Designing a minibinder against a DUF6265 domain protein

The target is a DUF6265 domain-containing protein from Bacteroidota, and the sequence used here may be just one domain of it.

Target sequence: MKKLILIILPLLIFSCKNPAASLVVTEAEATNFDWLLGNWRRTNEQEDRETFESWSKKNKTEYHGFGYTLQNNDTIWKETINLVELNGIWRFEVAGKGETKPTVFKLTKFGKEEFICENPENEFPKLIQYYKEADNLKAMITDEEMKISFNFKKIHSLKKK

The binder is a helical minibinder of 80 residues.

Starting sequence: MSEAEEIVRAIVNGEADAEEVAREVAGDIRFIRELLEVLREGLFNNEPNPEFGIAAVRHLKRAERAYRAAVRRGELPEVE

The target site combines strand residues, including R42, W77, F124, I141, I148 and F150, with loops that carry N44, E123, D143, E145 and M146. The binder meets it with helix 3, helix 4 and the loop between them. All structures and binding effects here are computed from models, and none is measured. Each trial mutates the best design so far, called the reference, which is initially the starting sequence.

The first trial is K61L, and its predicted consequence is much weaker binding. In the reference, K61 on helix 4 lies against the target's E123 and D143 and forms salt bridges with D143 and E145. The leucine variant cannot be placed on the target with confidence. Leucine keeps a hydrocarbon surface but removes the positive charge, which probably leaves this acidic patch without a needed partner. K61 stays.

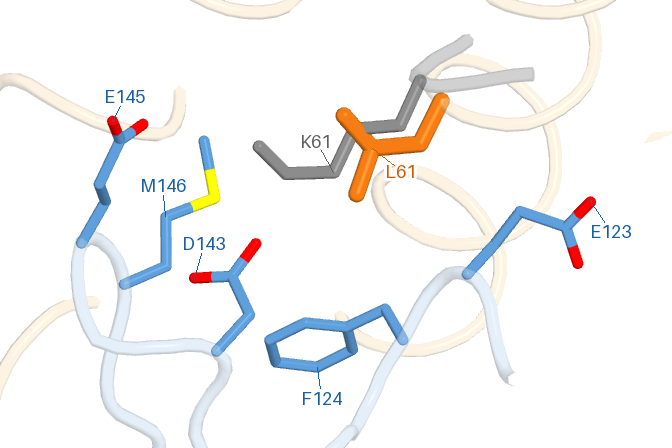
K61L beside the target's E123, D143 and E145, with the old side chain in gray, the new one in orange and target residues in blue. Throughout, dashed lines are the polar contacts of just the one model drawn; only those that persist from model to model count as bonds in the text.

With E51D, the binder's predicted hold on the target loosens. E51, near the start of helix 4, rests against the target's W77, whereas the aspartate variant has no reliable bound position. The charge is unchanged and the side chain is one carbon shorter, so reach may be what matters. The reference keeps E51.

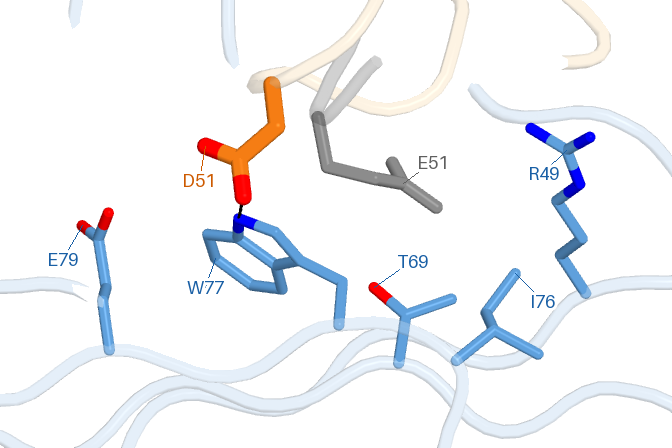
E51D with the target's T69, I76 and W77.

The next trial combines L36I, P50F and R65Y, and the predicted effect on binding is strongly unfavorable. In the reference, L36 on helix 3 contacts the target's M146, while on helix 4 P50 meets its F150 and R65 forms a salt bridge with its E123. The variant's placement is uncertain. Altered branching at 36, extra bulk at 50 or the lost charge at 65 could each be responsible, and all three mutations are dropped.

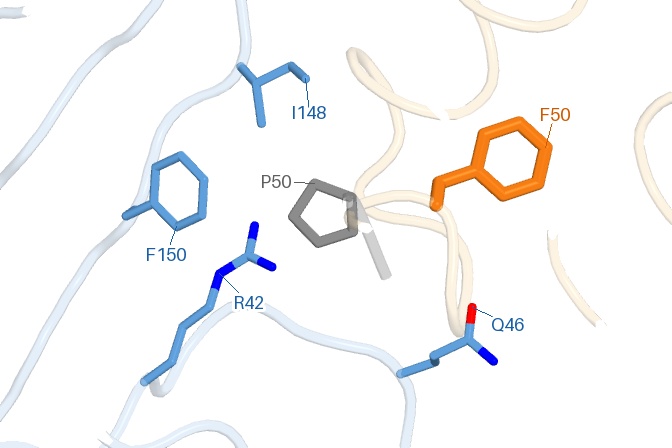
P50F near the target's I148 and F150, with the variant laid onto the reference pose.

Bearing I54L, R58T and R62N, the binder is predicted to bind much less strongly. All three sit on helix 4. I54 nestles against the target's F124 and I141, R58 and R62 both lean on its E123, and R58 also hydrogen bonds to the F124 backbone. The variant yields no dependable complex. It reshapes a hydrophobic contact and shortens two side chains at once, so the cause cannot be separated out. The reference stands.

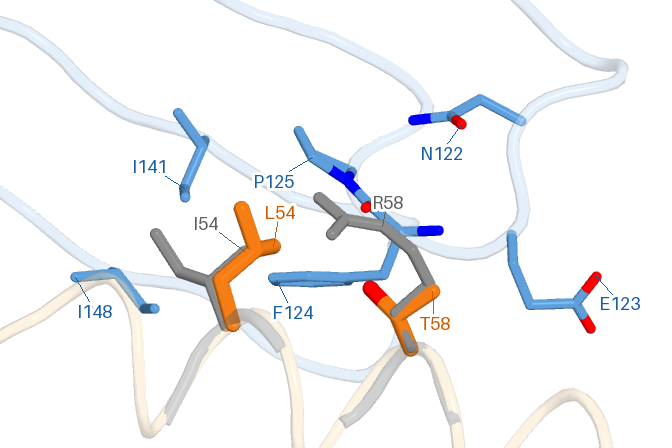
I54L and R58T near the target's E123, F124 and I141, with the variant laid onto the reference pose.

The predicted consequence of R58F is stronger binding. The arginine's hydrogen bond to the target's F124 backbone disappears, and the phenylalanine lies against both E123 and F124. A broad nonpolar ring seems to serve this spot better than a flexible charged chain, even beside a glutamate. The R58F design becomes the reference.

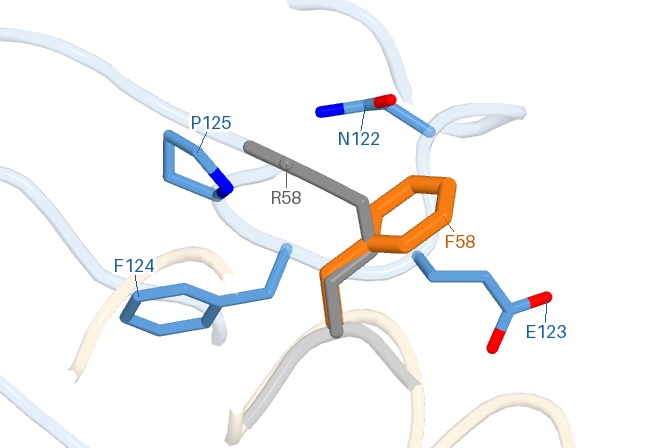
R58F with the target's E123 and F124.

With I54Y, the modelled hold on the target loosens sharply. Isoleucine fits against the target's F124 and I141, while the tyrosine variant finds no convincing way to dock. A larger ring with a polar hydroxyl probably does not fit this hydrophobic spot. I54 is retained.

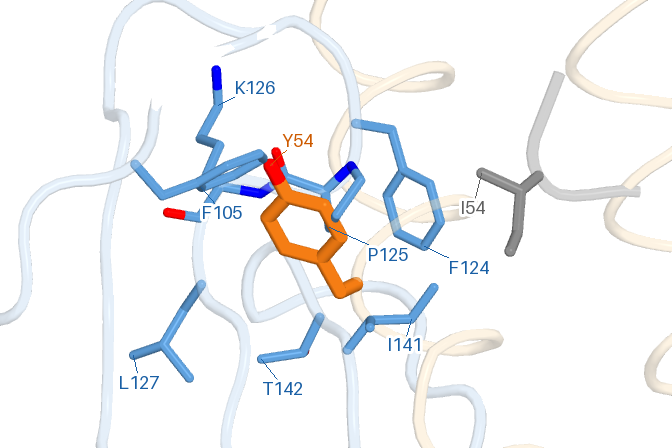
I54Y near the target's F124 and I141, with the variant laid onto the reference pose.

For F44E, N45A and P48M together, the predicted effect is strongly unfavorable. On the binder's helix 3, F44 only grazes the target's K147 and N45 has no consistent partner, while P48 in the following loop touches the target's Q46. The variant has no trustworthy bound position, and these modest contacts do not explain so large a loss. None of the mutations is kept.

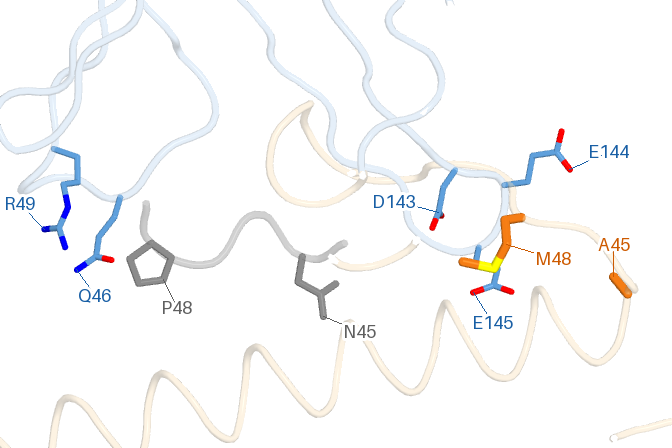
P48M and N45A with the target's Q46, R49 and E145, with the variant laid onto the reference pose.

Bearing F44E, R62Q and R72E, the binder is expected to bind far less strongly. Besides the light contact of F44 with the target's K147, the reference has R62 against the target's E123, with a backbone hydrogen bond as well. R72, farther along helix 4, makes no lasting contact. The variant's docking is unresolved. Each mutation makes the binder more negative, which may suit the site's acidic loops poorly. The reference is unchanged.

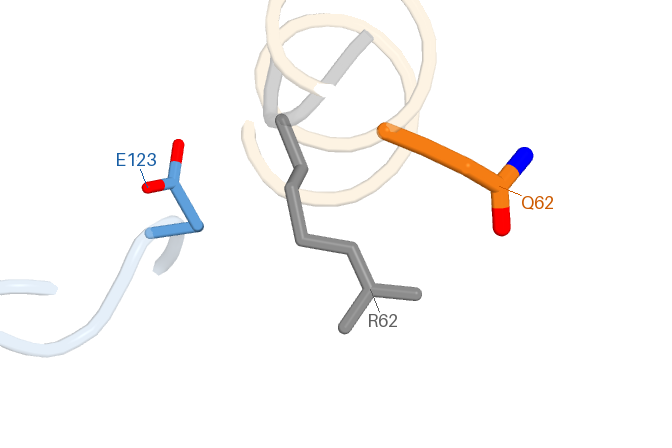
R62Q beside the target's E123, with the variant laid onto the reference pose.

The predicted consequence of F44E alone is much weaker binding. The phenylalanine's faint contact with the target's K147 gives way to a complex that cannot be modelled with confidence, and that contact is too slight to account for the result. F44E is enough to cause a large loss in this background, so the previous two trials say little about its companion mutations. It is not adopted here.

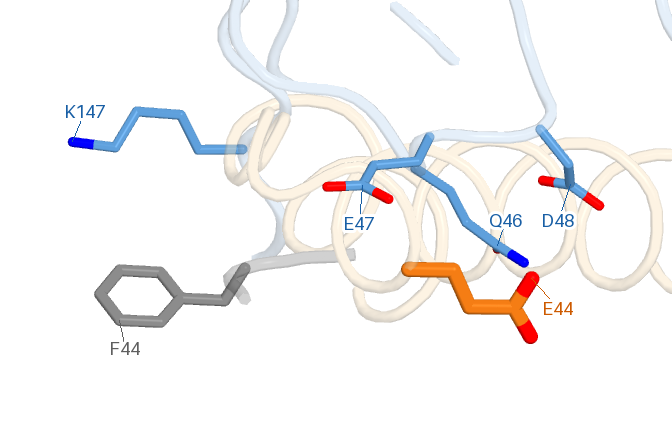
F44E near the target's K147, with the variant laid onto the reference pose.

With F44E, P50A and F52P, the predicted hold tightens. The binder's E44 now hydrogen bonds to the backbone of the target's K147. A50 keeps the proline's contact with the target's F150 but not with its R42, and P52 gives up the contacts F52 made with the target's I76 and W77. Elsewhere, the binder's K61 gains packing against F124 and loses it against D143, while F58 no longer touches F124.

Since F44E alone is unfavorable, the changes at the start of helix 4 must alter its context, perhaps by reseating the binder so that the glutamate finds a partner. Neither P50A nor F52P is tested separately. All three mutations enter the reference.

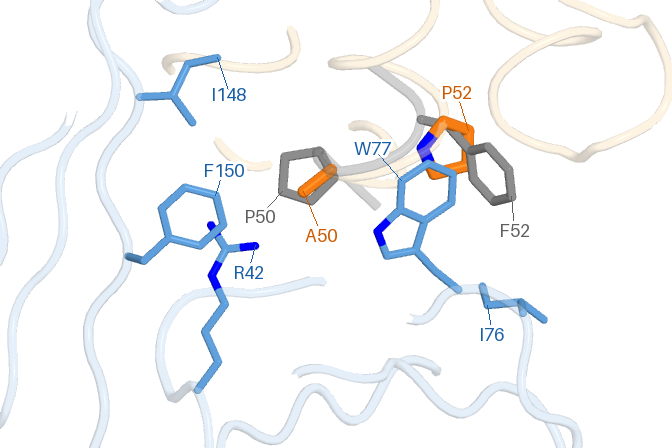
P50A and F52P with the target's R42, I76, W77 and F150.

The predicted effect of R40Y, E44I and E51R is strongly unfavorable. In the reference, R40 on helix 3 lies along the target's M146, E44 bonds to its K147 backbone, and E51 bonds to its T69 while resting on W77. No reliable complex emerges for the variant. Isoleucine cannot make a side-chain hydrogen bond, arginine reverses the charge at 51, and tyrosine is stiffer than the chain it replaces. Any of these could contribute, and the set is discarded.

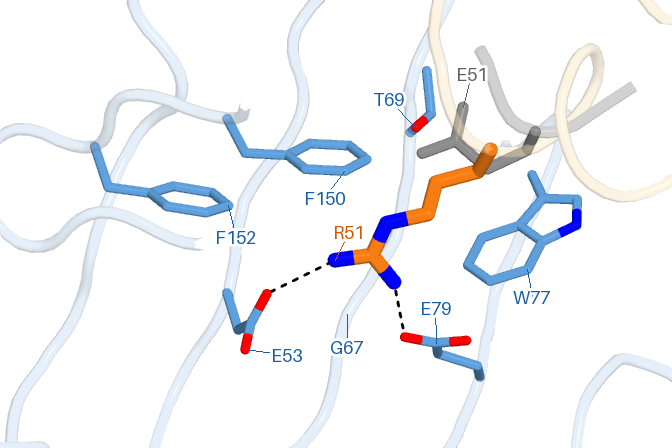
E51R with the target's T69, W77 and E79.

Bearing P48M, the binder is predicted to bind more strongly. The loop proline only brushes the target's Q46, and methionine brushes both Q46 and R49. So small a gain in contact hardly explains the result, though removing proline may let the loop settle more comfortably. P48M, seen earlier only alongside F44E and N45A in a different background, now joins the reference.

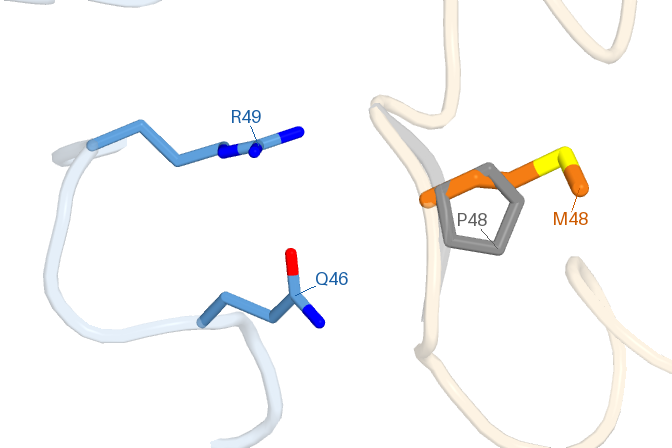
P48M with the target's Q46 and R49.

The predicted consequence of N46L is much weaker binding. The binder's loop residue N46 hydrogen bonds to the target's R42 and sits against its N44, whereas the leucine variant cannot be confidently positioned. Leucine is similar in size but has no amide, which suggests that this spot needs a polar partner. N46 remains.

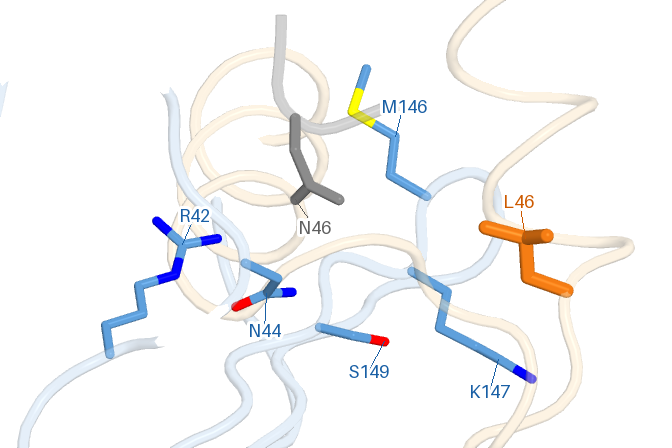
N46L near the target's R42 and N44, with the variant laid onto the reference pose.

With L36M, L43M and E51V, the predicted hold loosens. The methionines on helix 3 keep the leucines' partners, the target's M146 and I148 respectively. V51 still touches the target's W77 but loses the hydrogen bond that E51 makes to it in this reference, and the binder's K61 loses contact with M146. The result is consistent with a need for glutamate's reach and polarity at 51, although the methionines may share the cost. The reference stays as it is.

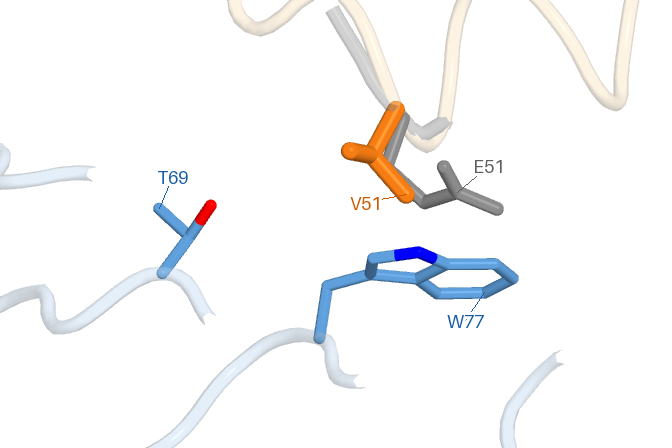
E51V with the target's T69 and W77.

For A55P, the predicted effect is strongly unfavorable. A55 has no steady partner on the target, yet the proline variant has no dependable bound position. The likely cause lies within the binder. Proline lacks the backbone NH that a helix needs beyond its first turn, so it may be tolerated at 52 but distort helix 4 at 55, right beside I54. A55 is kept.

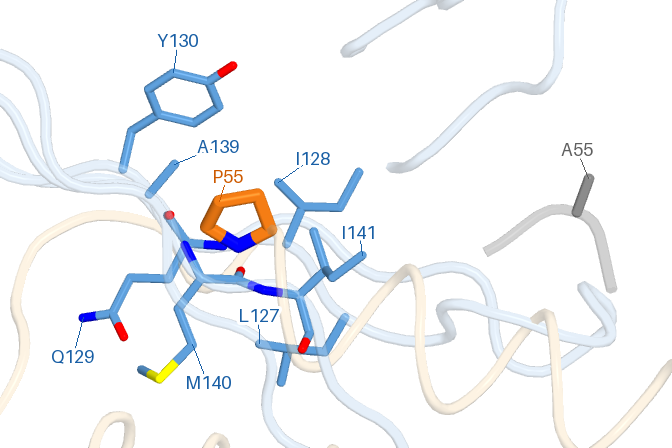
A55P with the target's L127 and I141, with the variant laid onto the reference pose.

The best design overall carries F44E, P48M, P50A, F52P and R58F. It is predicted to bind far better than the starting design, and its interface is modelled with confidence.

Final sequence: MSEAEEIVRAIVNGEADAEEVAREVAGDIRFIRELLEVLREGLENNEMNAEPGIAAVFHLKRAERAYRAAVRRGELPEVE

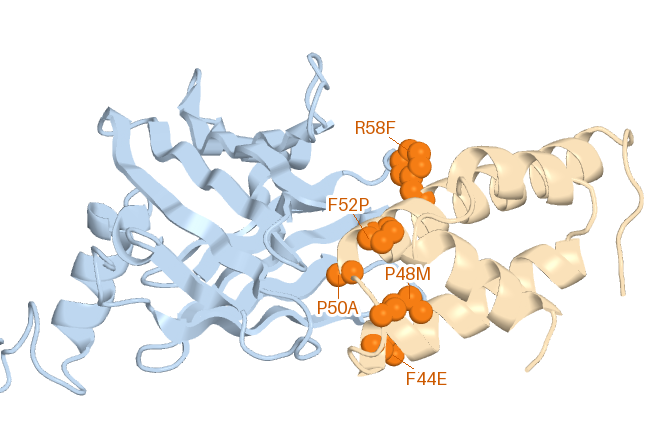
The final complex, with the target in pale blue, the binder in pale orange and side chains that differ from the start as orange spheres.

For this target, the predictions favor a hydrophobic center in which the binder's I54 and V57 meet the target's F124, with L36 and the chain of R40 on its M146, L43 on its I148 and A50 on its F150. They favor phenylalanine at 58 against the target's E123, and lysine at 61 for its D143 and E145. The binder's R33 and R65 add salt bridges to the same acidic loops, though neither is tested alone.

Around that center, the predictions favor asparagine at 46 for the target's R42, glutamate at 51 for its W77, and methionine over proline at 48. Glutamate at 44 is favored only in company with A50 and P52. The changes to avoid are leucine in place of the polar residues at 46 or 61, a shortened side chain at 51, a bulky ring at 54 and proline in the body of helix 4.